User: The target is the Impact N-terminal domain-containing protein from Mycoplasmatota.

Target sequence: MLVIIYNNFYYNKTMATLEIKKSKFISYKFNIKSKDDVKLLKEQLKNQHQKARHIVYAYLVIENGVQSGGMSYDGEPSGTAGKPLYFLLERNKLNNCVLFVVRYFGGIKLGASKLIRAYSKVANDEIKSSNQ

Starting minibinder: ETVEELEDRLARAFLRLMEEQGVSNEGEYEGTELLINVLDIVDEGIPQEAYQEAAERLLDKLEEEVGGYSEEVRELLEALEDKVYNQ

Predicted complex (target, then binder):
Amino acid sequence: MLVIIYNNFYYNKTMATLEIKKSKFISYKFNIKSKDDVKLLKEQLKNQHQKARHIVYAYLVIENGVQSGGMSYDGEPSGTAGKPLYFLLERNKLNNCVLFVVRYFGGIKLGASKLIRAYSKVANDEIKSSNQ
Amino acid sequence: ETVEELEDRLARAFLRLMEEQGVSNEGEYEGTELLINVLDIVDEGIPQEAYQEAAERLLDKLEEEVGGYSEEVRELLEALEDKVYNQ
């Protein structure tokens, strides 16, 4: 998916998806130049996915030699969503990168075990597919 | 209590332990991979010996990271094993 914001181009070659008990998880990976790009990309994803229950993200950036990062849970239980994404960024040494996972609620509540597995798997699949 | 409910309690106990004991990002990442492996073994119906090995690896990691604070996780791993394999 090609995203154009203020003459900046963001690419997402593929989306990874996962469905568990009718909940659907869709992951995206974008290259970014700053944390401000994360806010803009989240707003665009929110417009594309207006009925999504959660839009979770994690990012790492290096700006002028200064590393920063962040994550969002967007209402998911602590440790089940944003942290798995952040761990994958650090483990794979993905700087200047944001991972998003958009979740649609399927009508069946998922417990912590299924959430941590779902977010970890769909984000990892996205990293693997976006690398080739 | 169902297998799924025990899995959920195990995951919640693990996450609480990581947060309360201030485990490093690398330690929590490694523990999370070990936890996921245990859960996958249960869901895939792999034999009990694999479960015991995976559970011991998770417990060994937790003892390294948090010491004696891992007792609740140990108890949940034992309860889950009993439920899955000893009906």
């Amino acid at each position: 998916m090609l995203v154009i914001i203020y003459n900046n181009f963001y690419y997402n070659k593929t989306m990874a998806t996962l469905e568990i008990k009718k909940s659907k998880f869709i992951s995206y990976k974008f290259n970014i130049k700053s944390k401000d790009d994360v806010k803009l990309l989240k707003e665009q994803l929110k417009n594309q996915h207006q009925k999504a229950r959660h839009i979770v993200y994690a990012y790492l950036v290096i700006e002028n030699g200064v590393q920063s990062g962040g994550m969002s849970y967007d209402g998911e239980p602590s440790g089940t969503a944003g942290k798995p994404l952040y761990f994958l960024l650090e483990r794979n040494k993905l700087n200047n990168c944001v991972l998003f996972v958009v979740r649609y609620f399927g009508g069946i509540k998922l417990g912590a075990s299924k959430l941590i597995r779902a977010y970890s798997k769909v984000a990892n699949d996205e990293i693997k597919s976006s690398n080739q | 209590e169902t297998v799924e409910e025990l899995e959920d309690r195990l995951a919640r106990a693990f996450l609480r332990l990581m947060e309360e004991q201030g485990v490093s990002n690398e330690g929590e990442y490694e523990g999370t991979e070990l936890l996921i492996n245990v859960l996958d073994i249960v869901d895939e119906g792999i034999p009990q010996e694999a479960y015991q090995e995976a559970a011991e690896r998770l417990l060994d990691k937790l003892e390294e990271e948090v010491g004696g604070y891992s007792e609740e996780v140990r108890e949940l791993l034992e309860a889950l094993e009993d439920k899955v394999y000893n009906q």

All structures and binding outcomes here are computed predictions, not measurements.

Is the binder mutant with E28W and D40Y worth pursuing?

Advisor: No, it is predicted to bind worse. W28 still touches the target's K83 and F87 and adds G79, but loses the salt bridge to K83. Y40 gives up the one to target R117. These basic residues probably favor acidic partners.

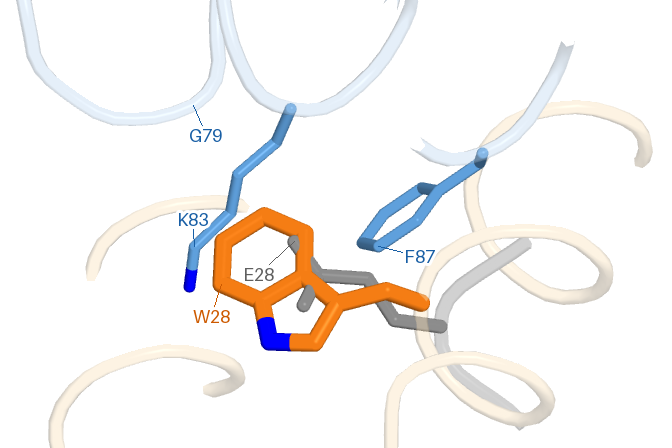
E28W near target G79, K83 and F87, with the old side chain gray, the new one orange and target residues blue. Here and below, any dashes link polar atoms that lie close in one sampled model; a bond that most other predictions lack is treated as absent in the text.

User: Do D8T and T32I bring stronger binding than the current lead, our starting design?

Advisor: No, predicted binding weakens sharply, and no reliable bound arrangement emerges. In the lead, D8 rests against target G111, while T32 grazes target F87 and I116. Either replacement could be responsible.

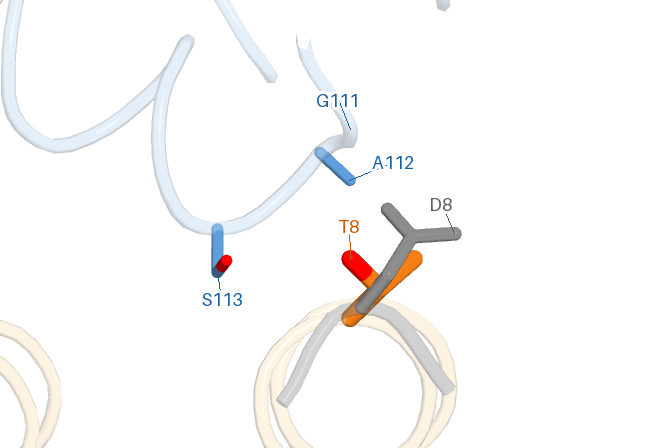
D8T beside target G111, A112 and S113.

User: What happens to affinity with L15Q and D40S?

Advisor: Predicted affinity falls steeply, leaving the binder's placement uncertain. Glutamine puts a polar group where L15 meets target G79 and I116, and serine cannot keep D40's salt bridge to target R117. Both may hurt.

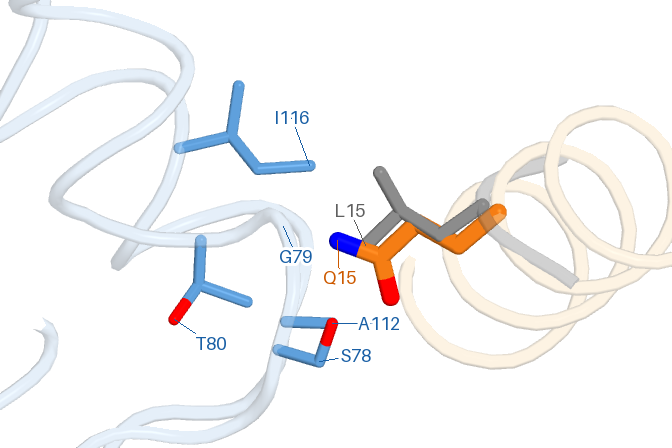
L15Q among target S78, G79, T80, A112 and I116.

User: Were the binder to carry E26D and L39V, how would it fare?

Advisor: Likely far worse than the current lead, with no dependable docking. E26 has no lasting target contact, whereas L39 lies against target S113 and R117. Valine's shorter reach is the likelier cause, though it isn't tested alone.

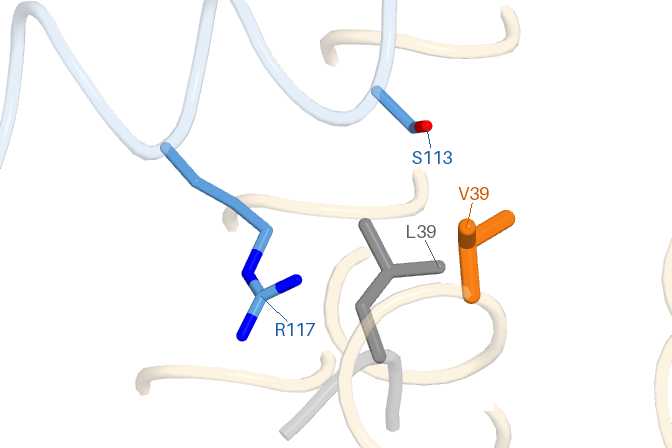
L39V overlaid on the lead's pose, by target S113 and R117.

User: I'm worried L15M and L39E might wreck binding. Should I be?

Advisor: Yes, binding is predicted to worsen greatly, and the complex is poorly defined. Methionine is hydrophobic but shaped differently from L15. Glutamate might seem suited to target R117, yet it removes L39's nonpolar surface there.

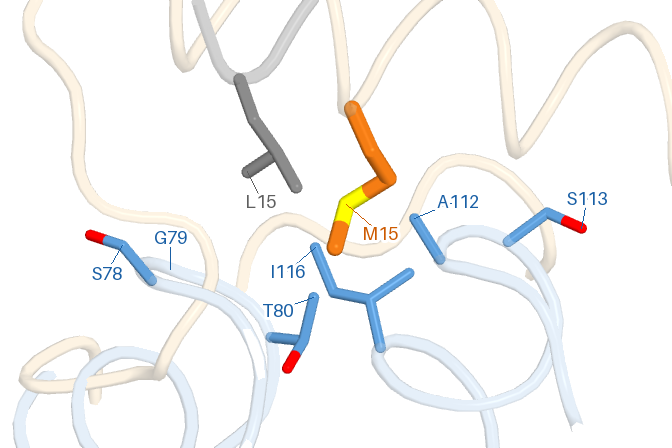
L15M overlaid on the lead's pose, near target G79, A112 and I116.

User: Does the mutant with D8L and R12W outperform the current lead?

Advisor: No, it is predicted to underperform badly, without settling on the target. D8 sits against target G111 and R12 only brushes target A112. Bulky hydrophobic groups may fit poorly beside that exposed backbone.

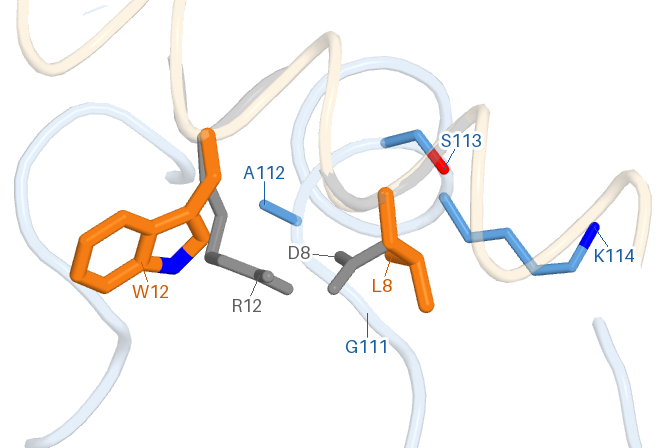
D8L and R12W overlaid on the lead's pose, by target G111 through K114.

User: Is the mutant with E7D and L15V worth pursuing?

Advisor: No, modelled binding is much worse, with no trustworthy placement. E7 only skims target S113, so I suspect valine, which may not reach target G79 and I116 as L15 does.

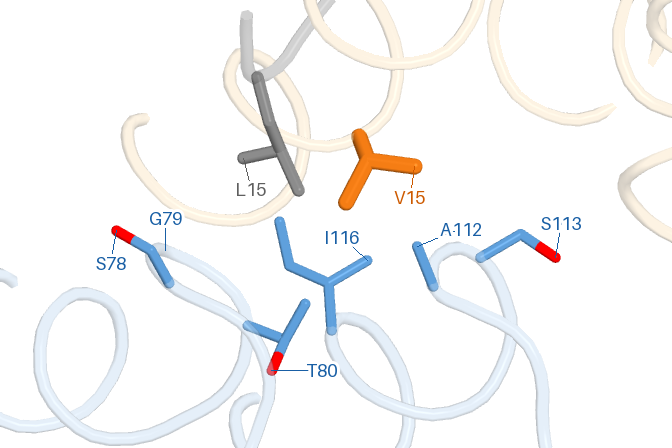
L15V overlaid on the lead's pose, near target G79, S113 and I116.

User: Do D8N and Y29R bring stronger binding?

Advisor: Yes, stronger binding is predicted, and this mutant becomes the current lead. N8 keeps the contact with target G111 and adds hydrogen bonds to the backbone of A112 and S113, and to S113's side chain. Unlike aspartate, its amide can both donate and accept them.

Y29 lay against target F87 and R91. R29 retains F87 and forms a salt bridge with target E90, despite R91's like charge nearby. Binder N25 also gains a hydrogen bond to E90. Either replacement, or both, may account for the gain.

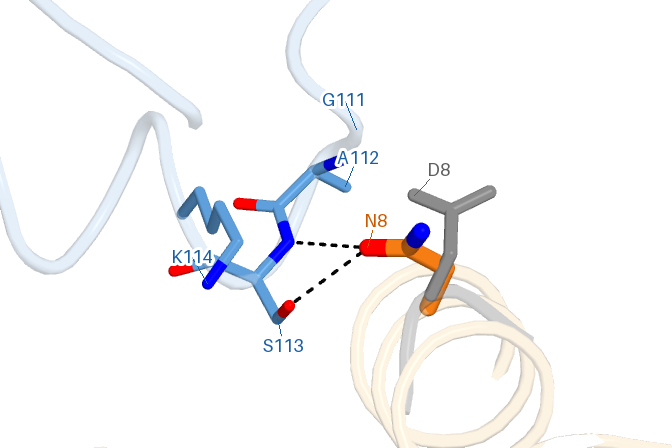
D8N beside target G111, A112, S113 and K114.

User: What happens to affinity when N37D and S70A are introduced?

Advisor: Predicted affinity rises, so both carry forward into the current lead. Neither position, in the binder's second and fourth helices, touches the target consistently before or after. The contacts don't explain this result.

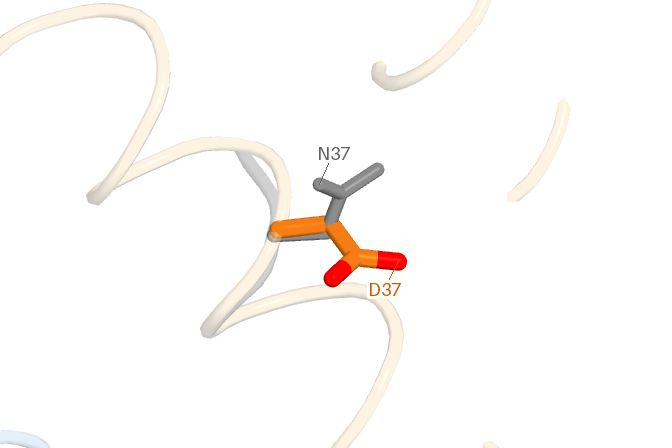
N37D, with no target residue close enough to draw.

User: How would the binder fare with E7Q and E30D?

Advisor: Likely better, making this the current lead. Q7 grazes target S113, as E7 did, and now R117. D30 forms a salt bridge with target R91 that E30 lacked, plausibly offsetting the repulsion between R91 and binder R29, which now lie against each other.

Binder I36 also settles against target R117, while binder D43 trades close packing there for an added salt bridge to target K114. Neither replacement can be credited alone.

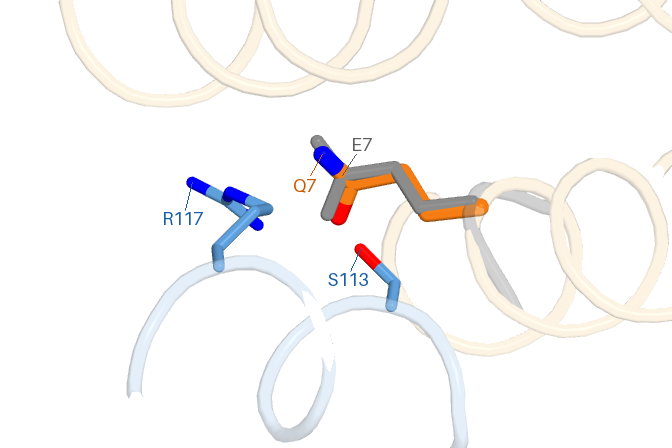
E7Q near target S113 and R117.

User: Should I worry that N8V and I36Y might wreck binding?

Advisor: Yes, predicted binding is far worse, and no convincing complex forms. Valine cannot make N8's hydrogen bonds to target A112 and S113, and tyrosine may be too large where I36 meets target R117.

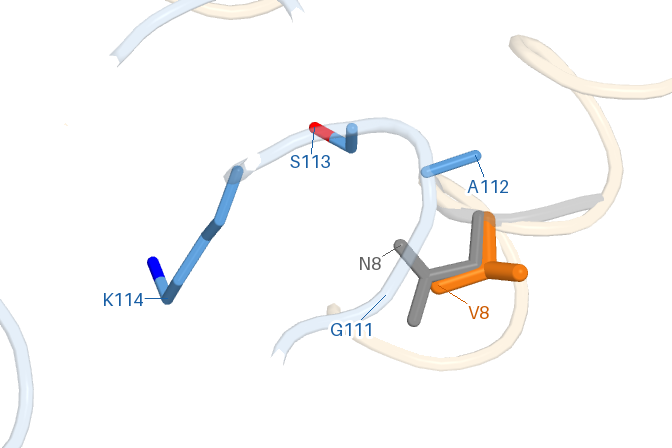
N8V overlaid on the lead's pose, by target G111 through K114.

User: Does the mutant with R12L and L39M outperform the current lead?

Advisor: No, it underperforms by a wide margin in the predictions. L12 sits more snugly on target A112 than R12 did. However, M39 keeps only target R117, losing S113, and binder D40 loses its salt bridge to R117. Those losses may outweigh the new contact.

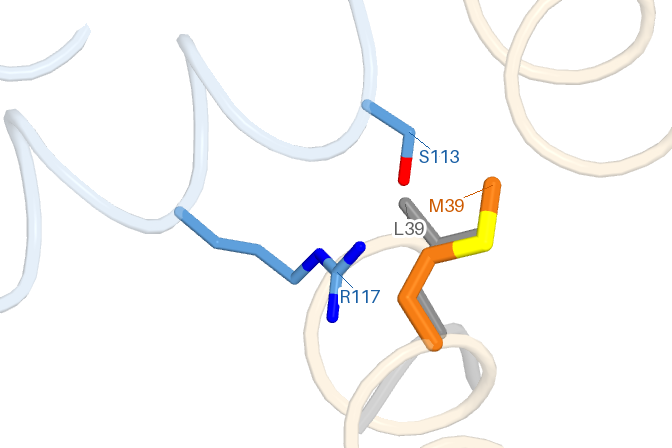
L39M beside target S113 and R117.

User: Is the mutant with A11E and R29I worth pursuing?

Advisor: No, it is expected to bind much worse, and its position is unresolved. A11 nestles against target A112 and S113, probably leaving little room for glutamate. Isoleucine also forfeits R29's salt bridge to target E90.

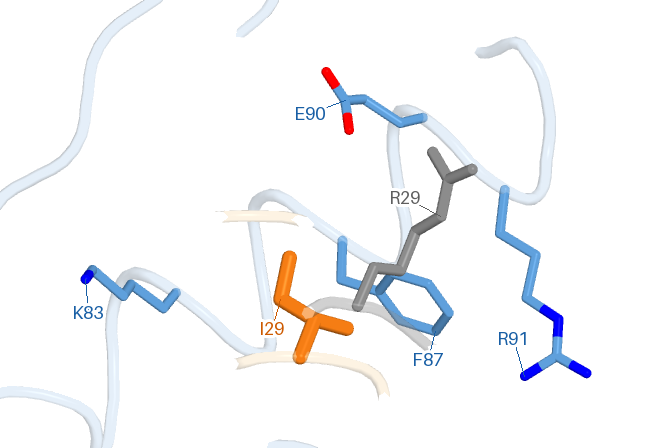
R29I near target K83, F87, E90 and R91.

User: Do N8Y and L15Y bring stronger binding?

Advisor: No, computed binding weakens drastically, without a credible docked structure. N8's amide bonds to the backbone of target A112 and S113, and L15 rests on target G79. Large rings may crowd both spots.

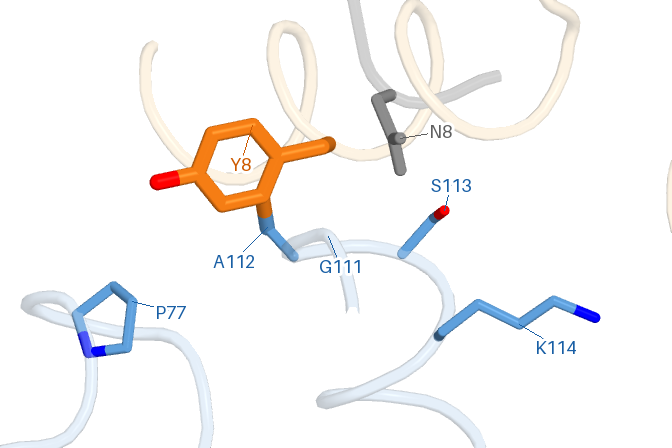
N8Y near target P77 and G111 through K114.

User: What happens to affinity with N25I and E28F?

Advisor: Predicted affinity falls. I25 exchanges a hydrogen bond to target E90 for contact with target F87. F28 still touches target K83 and F87 but loses the K83 salt bridge. Binder E19 gains a hydrogen bond to target S78, apparently too little to compensate.

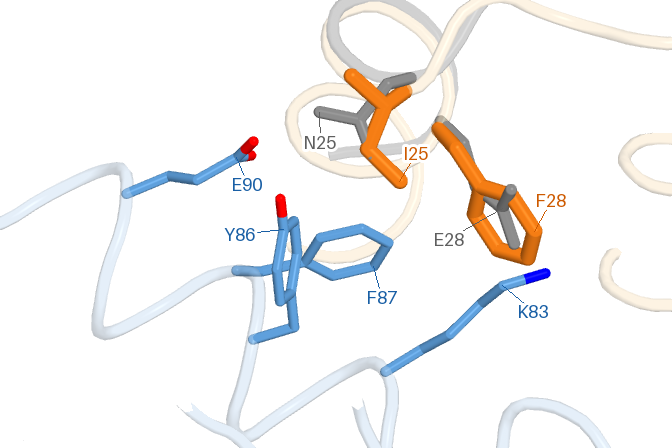
N25I and E28F by target K83, Y86, F87 and E90.

User: How would the binder fare with E28Y and D43V?

Advisor: Likely far worse than the current lead. Y28 stays against target K83 and F87 without the salt bridge. V43 touches target R117 but loses D43's bridges to K114 and R117. Binder E4 picks up K114, while binder I36 loses R117. Again, nonpolar contact seems a poor substitute for charge pairing.

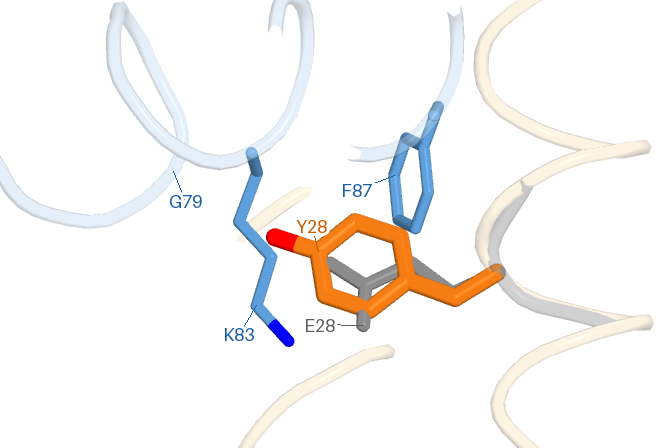
E28Y near target G79, K83 and F87.

User: I'm worried L15S and L39V might wreck binding. Should I be?

Advisor: Yes, the prediction is much worse, with no well-defined bound state. Both side chains shrink, probably leaving gaps where L15 meets target G79 and L39 meets target S113 and R117.

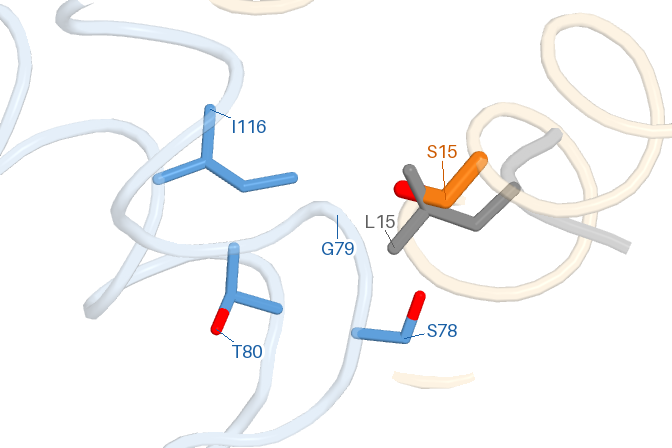
L15S near target S78, G79, T80 and I116.

User: Which design comes out best, and what does this target want?

Advisor: The best carries E7Q, D8N, Y29R, E30D, N37D and S70A. It is predicted to bind far better than the start, with a confidently modelled interface.

Final sequence: ETVEELQNRLARAFLRLMEEQGVSNEGERDGTELLIDVLDIVDEGIPQEAYQEAAERLLDKLEEEVGGYAEEVRELLEALEDKVYNQ

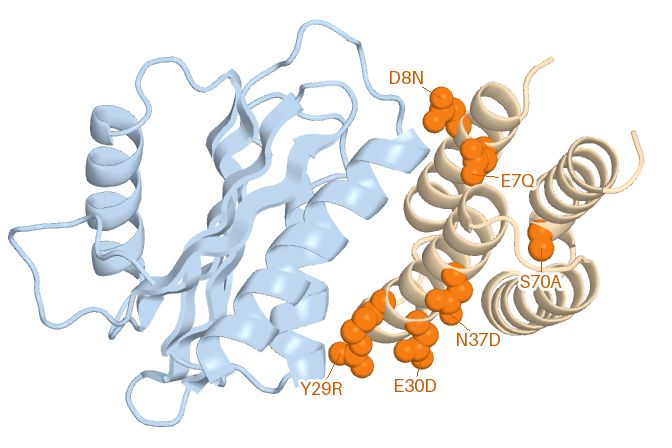
The final complex, with the target pale blue, the binder pale orange and side chains that differ from the start as orange spheres.

Every mutant has paired replacements, so preferences at single positions are inferences. On the binder's first helix, the predictions favor asparagine at 8 for hydrogen bonds to the backbone of target A112 and S113, a small A11 beside it, and leucine at 15 against target G79. Binder E4 pairs with target K21.

On the second helix, they favor complementary charges: E28 for target K83, R29 for target E90, D30 and E33 for target R91, and D40 and D43 for target R117, with D43 also reaching K114. Binder N25 adds a hydrogen bond to E90. Close packing comes from binder T32 on target F87 and I116, I36 on R117, and L39 on S113 and R117.

The predictions argue against aromatics at binder position 28, hydrophobic groups at 8, and removing the acids at 40 or 43. They also disfavor replacing L15 or L39, since every mutant that does so scores far worse, even with methionine or valine.